Interviewer: A tyrosine on one helix, met by several nanobody residues at once, marks this site on the HTH-type transcriptional regulator ImmR from Bacteroidota.

The target sequence is: METQALKELGRIIREKREEKGLTQIEVADKAELDRNYIGMVERGERNPSYLSLIKIAKGLNITVDQLIKP

The starting nanobody, numbered sequentially along its chain, is: QVQLVESVGGLVQPGDSLRLSCAASGPTSSIKGVAWFRQVPGKEREFVSHILRNGLRIYADSVEGRFTISRDSAKRTVYLQMNTLAPEDTAAYYCAAMTGGYRYLFEVIGYDSWGQGTLVTVSS

Backbone model:
């Protein structure tokens, strides 16, 4: 189900952000995204576009492949 | 070896809709994700959308809100519903499957099985 996949994506993003010791605001600033957007994605409330997902990965200094698990 | 066959594309007017299908055969249980790419002559293939085994669907920004990818597992077919088509959507559309490593999810190199491509033309 798509909702479950979005929650899993959000959980992984939160996990990677916390491993880096970053706040949602710091990631949003680095990714050049709206400050509330990271929180919405982490909660599974938004399906990020390709570009947004690339920006999030860049803001976390990881590859986009690390955000999406099989 | 997984084989992919795209439906016939078409010539449409701006604002029209078109649905592409990608039927998979062979060892389809090995498919980790199916993507659509498109290629304008003289340019490299660009990512359009994918649907992964876990149901995650990601779209290129240029098509988000207009295109929808979906899957019918019983028919082993992935669909691309293309709404509100514009001349900029004119391209050869390719479906591709990832059966090897789970890497390069948005790049041509990550996909090891490919359809032959189908032309979609949106008149200007």
């Amino acid at each position: 189900m798509e909702t479950q996949a979005l929650k899993e994506l959000g959980r992984i993003i939160r996990e990677k952000r916390e491993e880096k010791g970053l706040t949602q605001i710091e990631v949003a600033d680095k990714a050049e995204l709206d400050r509330n957007y990271i929180g919405m994605v982490e909660r599974g409330e938004r399906n990020p576009s390709y570009l947004s997902l690339i920006k999030i990965a860049k803001g976390l200094n990881i590859t986009v492949d690390q955000l999406i698990k099989p | 070896q997984v084989q992919l066959v795209e439906s016939v594309g078409g010539l449409v007017q701006p604002g029209d809709s078109l649905r592409l299908s990608c039927a998979a055969s062979g060892p389809t249980s090995s498919i980790k994700g199916v993507a659509w790419f498109r290629q304008v002559p003289g340019k490299e293939r660009e990512f359009v959308s994918h649907i992964l085994r876990n149901g995650l669907r990601i779209y290129a920004d240029s098509v988000e809100g207009r295109f929808t990818i979906s899957r019918d597992s019983a028919k082993r077919t992935v669909y691309l519903q293309m709404n509100t088509l514009a001349p900029e959507d004119t391209a050869a559309y390719y479906c591709a499957a990832m059966t090897g490593g789970y890497r390069y999810l948005f790049e041509v190199i990550g996909y090891d099985s490919w359809g032959q491509g189908t032309l979609v033309t949106v008149s200007s």

How do they meet?

Designer: Binder Phe47, Ile58 and Phe106 gather around that residue, target Tyr50, while CDR3 reaches along the target's C-terminal end. All structures here are predicted, and every effect on binding reflects a calculated interface score rather than a measurement.

Interviewer: Each round modifies the parent, the best design so far. What does Phe106→Met in CDR3 do?

Designer: Computed binding goes down. Methionine keeps target Tyr50 and Val64 but trades Ile68 for Leu53. A flat ring probably fills this hydrophobic patch better than a flexible chain.

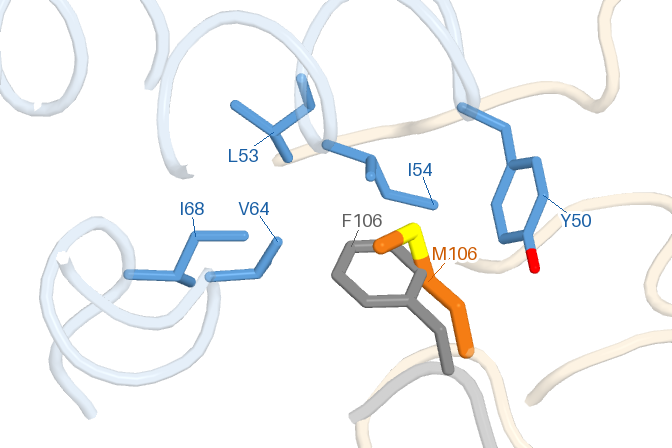
Phe106→Met, with the old side chain gray, the new one orange, and target Tyr50, Leu53, Ile54, Val64 and Ile68 blue. Throughout, dashed lines are the polar contacts of just the one model drawn; the text counts only contacts that most of the models share.

Interviewer: And Gly55→Arg + Arg57→Leu in CDR2?

Designer: The pair is inferior by the score. Leu57 keeps the backbone hydrogen bond to target Asn47 and touches Met1, but the salt bridge to target Glu2 disappears. Arg55 only rests against that glutamate, so the lost charge pairing may be the cost.

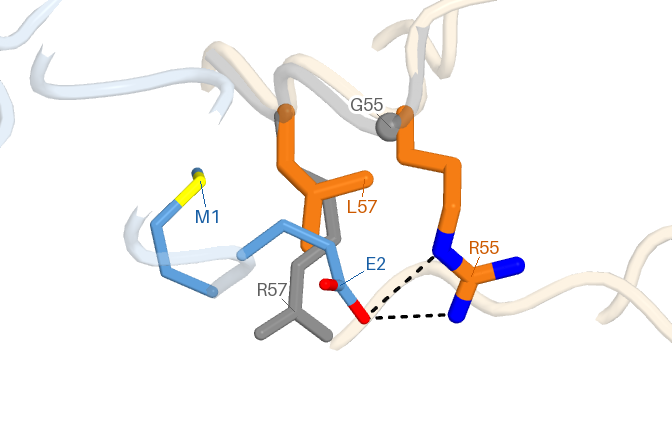
Gly55→Arg + Arg57→Leu beside target Met1 and Glu2.

Interviewer: What about Tyr102→Leu in CDR3?

Designer: Computed binding falls. Tyrosine spans target Ile68, Lys69 and Pro70, whereas leucine reaches only Pro70. Binder Leu56 and Phe106 also lose Ile68, suggesting a disturbance beyond the substituted position.

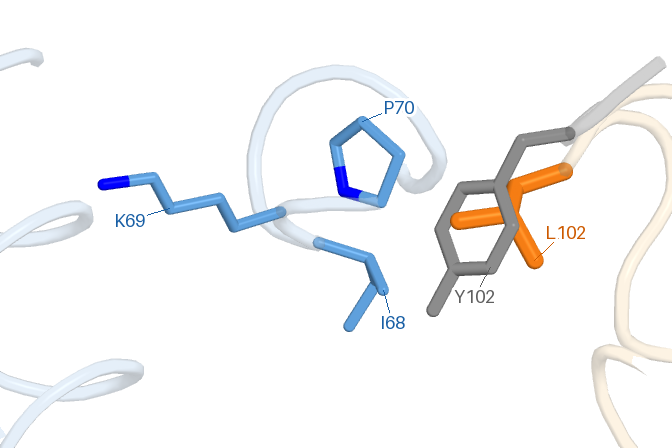
Tyr102→Leu with target Ile68, Lys69 and Pro70.

Interviewer: How does Leu52→Met + Arg57→His fare in CDR2?

Designer: It is far inferior by the score. In the parent, Leu52 grazes target Ile68 and Arg57 pairs with Glu2. Histidine, shorter and mostly neutral, would struggle to keep that bridge, but the variant has no reliable pose to confirm this.

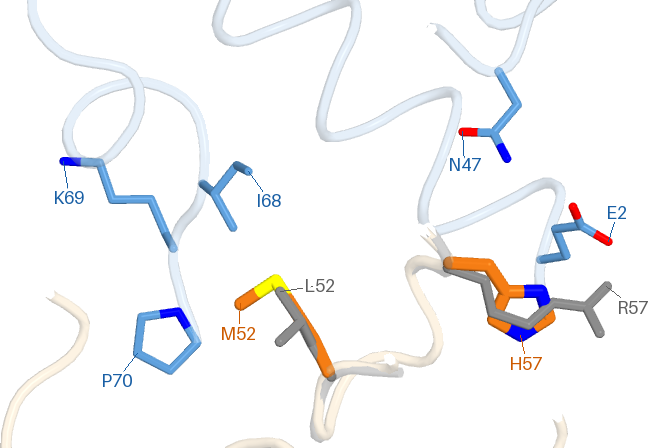
Leu52→Met + Arg57→His near target Glu2, Asn47 and Ile68.

Interviewer: And Leu56→Met + Tyr102→Met, across CDR2 and CDR3?

Designer: Computed binding drops steeply. Leu56 normally lies against target Ala5 and Ile68, and Tyr102 against the target's tail. The variant cannot be placed with confidence, so neither methionine can be singled out.

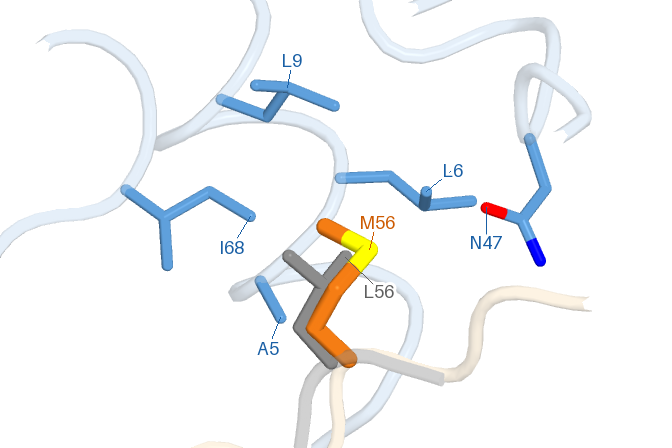
Leu56→Met among target Ala5, Leu6, Leu9 and Ile68.

Interviewer: What comes of Asn54→Tyr + Gly55→Phe in CDR2?

Designer: Computed binding goes down sharply. The original residues only skim the target, around Ala5, and the new complex is uncertain. Two rings might crowd the loop, or it might need glycine's backbone freedom.

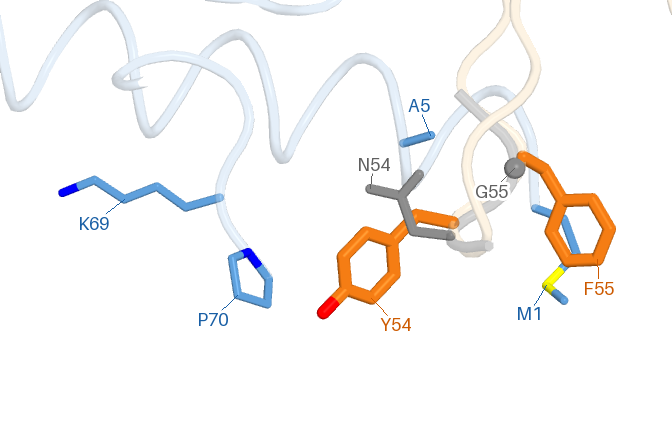
Asn54→Tyr + Gly55→Phe near target Met1, Ala5, Lys69 and Pro70.

Interviewer: And Tyr59→Thr, further along CDR2?

Designer: Computed binding is essentially unchanged, and the parent stays. Both residues hydrogen-bond to target Tyr50 backbone to backbone, an interaction that needs no ring.

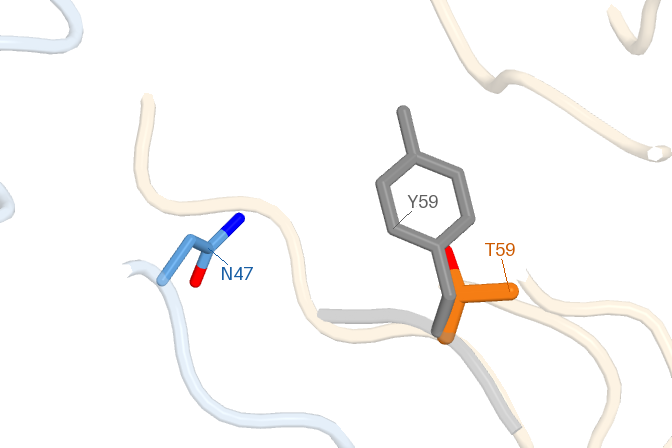
Tyr59→Thr beside target Asn47.

Interviewer: What does Asn54→Met + Gly55→His do in that loop?

Designer: It is inferior by the score. Position 54 gives up its faint contacts with target Met1, Ala5 and Lys69, while His55 settles against Met1. Losing glycine may matter, although it is never replaced alone.

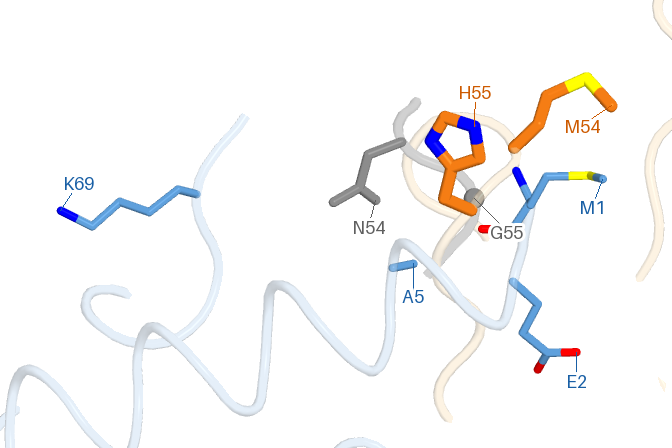
Asn54→Met + Gly55→His with target Met1, Glu2, Ala5 and Lys69.

Interviewer: How about Tyr104→Arg + Val108→Pro in CDR3?

Designer: Computed binding goes up, and this becomes the parent. The contacts don't explain it: position 104 keeps its backbone hydrogen bond to target Asp65, and position 108 has no lasting contact either way. Arginine may suit the nearby acid, or proline may stiffen the loop.

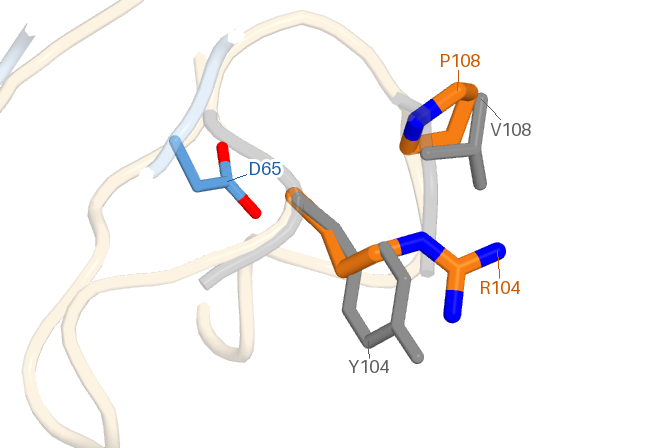
Tyr104→Arg + Val108→Pro with target Asp65.

Interviewer: And Arg57→Lys + Phe106→Asp, in CDR2 and CDR3?

Designer: That is far inferior to the new parent by the score. Lysine preserves the links to target Glu2 and Asn47, but aspartate keeps only Tyr50, losing Val64 and Ile68. Binder Arg104 and Leu105 gain contacts with Tyr50, while Leu56 loses target Ile68 and Asp61 its hydrogen bond to target Leu51. A charge on the hydrophobic patch is the likelier cause, though it isn't isolated.

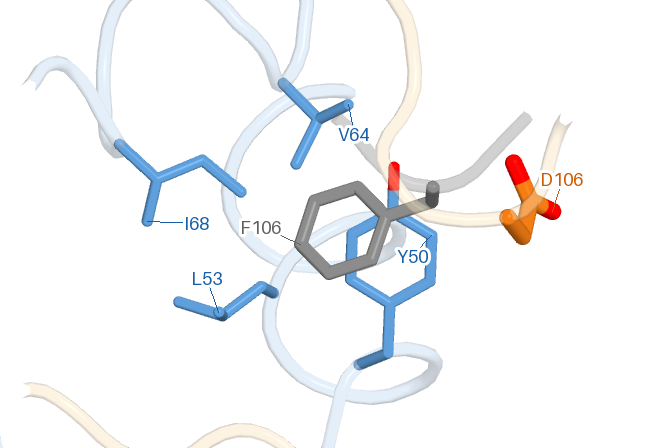
Phe106→Asp among target Tyr50, Leu53, Val64 and Ile68.

Interviewer: What happens with Arg53→Met in CDR2?

Designer: Computed binding falls a long way. Arginine just brushes target Pro70, methionine makes no stable contact, and binder Tyr102 loses target Lys69. Such small changes hardly explain the drop; perhaps arginine supports the loops' shape.

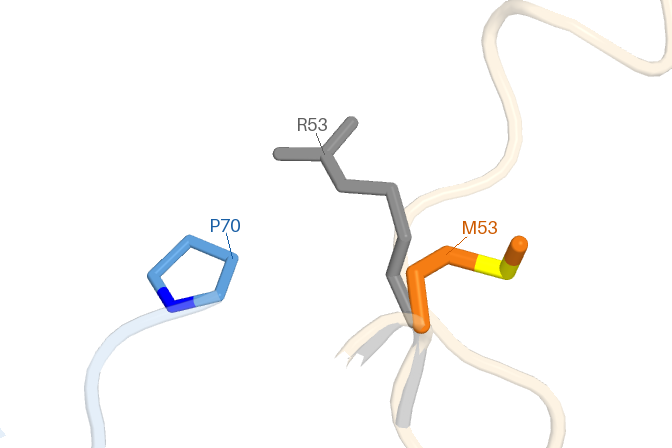
Arg53→Met near target Pro70.

Interviewer: And Arg53→Tyr + Tyr59→Arg, both in CDR2?

Designer: By the score, it is greatly inferior. No dependable pose shows what becomes of the light touch on target Pro70 or the backbone bond to Tyr50. The previous round makes losing Arg53 a suspect, without clearing Arg59.

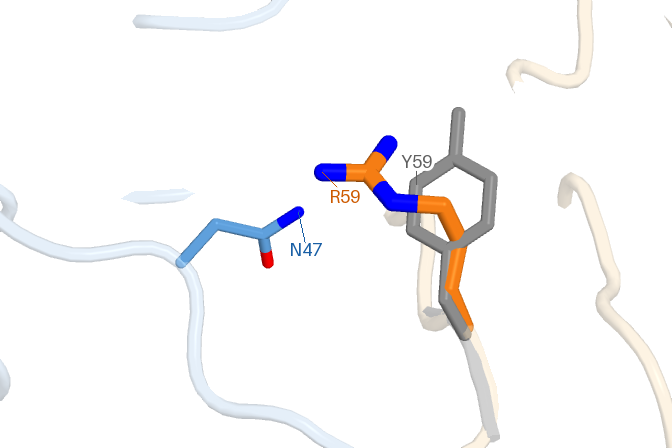
Tyr59→Arg near target Asn47, with the variant laid onto the earlier design's pose.

Interviewer: What about Lys32→Tyr in CDR1?

Designer: Computed binding goes down. Neither residue touches the target consistently, so the contacts offer no explanation.

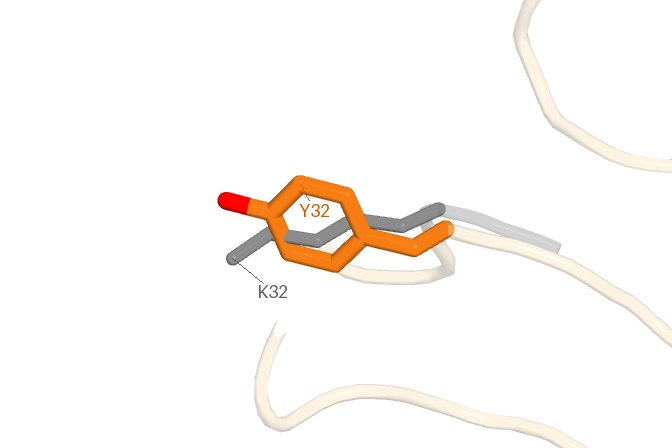
Lys32→Tyr, with no target residue close enough to draw.

Interviewer: How does Tyr102→Gly fare in CDR3?

Designer: It is superior by the score and is carried forward. Contact with target Ile68, Lys69 and Pro70 shrinks to a slight touch on Pro70, and binder Met98 now meets that proline. Since leucine here was inferior in the earlier parent, simply removing the ring seems insufficient. Glycine may let the loop settle differently.

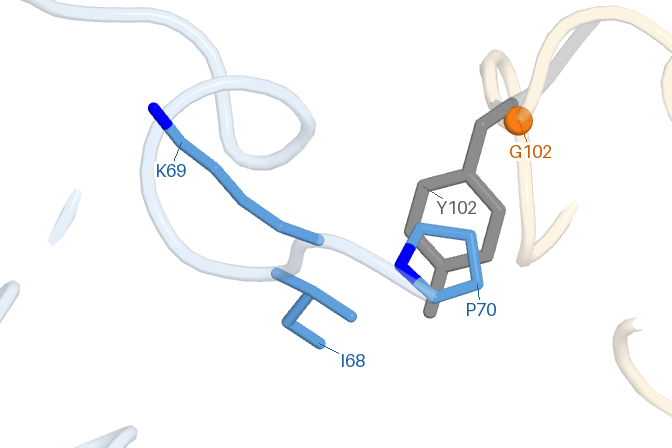
Tyr102→Gly with target Ile68, Lys69 and Pro70.

Interviewer: And Ile58→Pro + Phe106→Trp, in CDR2 and CDR3?

Designer: Computed binding drops heavily. In the parent both residues press on target Tyr50, with Phe106 also covering Leu53, Val64 and Ile68. Proline could distort the backbone and tryptophan could be too large, but the variant's placement is too uncertain to tell.

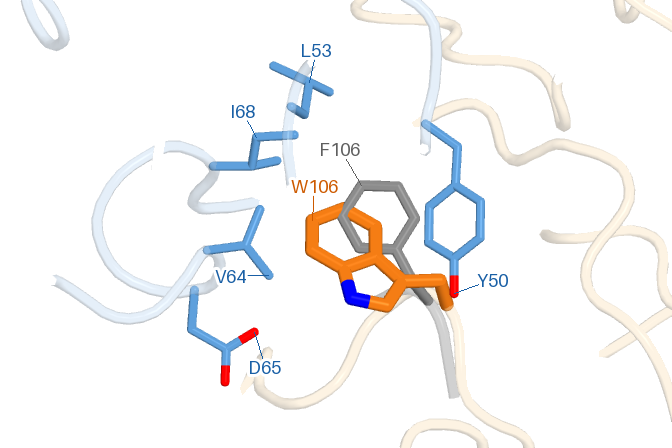
Phe106→Trp among target Tyr50, Leu53, Val64 and Ile68.

Interviewer: What does Asn54→Leu + Leu105→Phe do in those same loops?

Designer: Computed binding rises, making this the parent. Where asparagine grazed target Ala5, Leu54 lies against Lys69 and Pro70. Phe105 retains target Ile68 and Pro70, adding packing and a backbone hydrogen bond with Asp65. Broader nonpolar cover of the tail plausibly helps, though neither substitution can take sole credit.

Elsewhere, binder Lys32 reaches target Pro70 as Met98 leaves it, and binder Arg103 bonds to Ile68's backbone. The gain comes even though binder Leu56 loses target Ala5 and Ile68, and binder Glu107 approaches the like-charged Asp65.

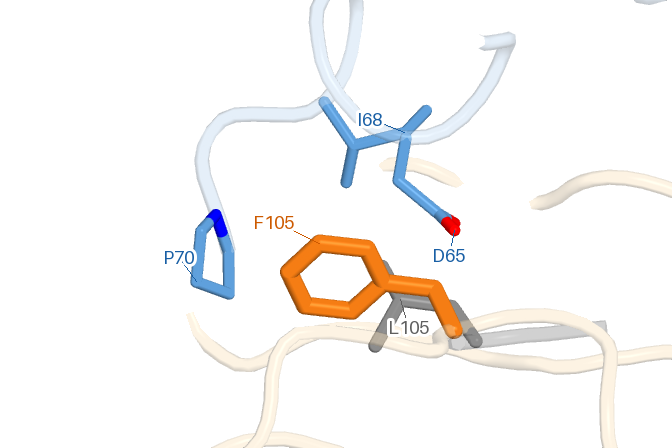
Leu105→Phe with target Asp65, Ile68 and Pro70.

Interviewer: Which design is best overall?

Designer: The one carrying Asn54→Leu + Tyr102→Gly + Tyr104→Arg + Leu105→Phe + Val108→Pro. It is far superior to the start by the score, with a confidently predicted interface.

Its sequence is: QVQLVESVGGLVQPGDSLRLSCAASGPTSSIKGVAWFRQVPGKEREFVSHILRLGLRIYADSVEGRFTISRDSAKRTVYLQMNTLAPEDTAAYYCAAMTGGGRRFFEPIGYDSWGQGTLVTVSS

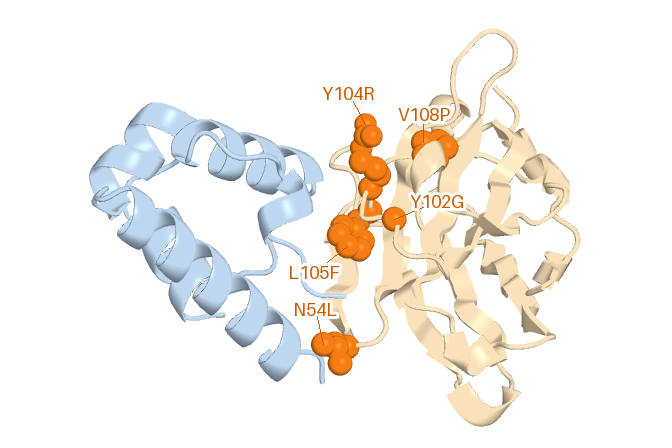
The final complex, with the target pale blue, the binder pale orange and side chains that differ from the start as orange spheres.

Interviewer: So what does this target want from a binder?

Designer: The predictions favor a hydrophobic core of binder Phe47, Ile58 and Phe106 around target Tyr50, with Phe106 extending to Val64 and Ile68. They also favor nonpolar cover for the target's tail, supplied by Leu54 and Phe105 together.

Around that core, binder Asp61 hydrogen-bonds to target Ser49 and Leu51, while position 59 works through its backbone and accepts tyrosine or threonine. A long, positive side chain seems to suit position 57, near target Glu2, although the final model shows packing there without the salt bridge. In CDR3, the predictions prefer glycine at 102 and the Arg104 and Pro108 pair.

They argue against replacing binder Phe106, Arg53 or Lys32, even though the latter two show little direct contact when substituted. With less certainty, because these changes come in pairs, they also disfavor bulk at 55, proline at 58 and a negative charge on the hydrophobic patch beside target Tyr50.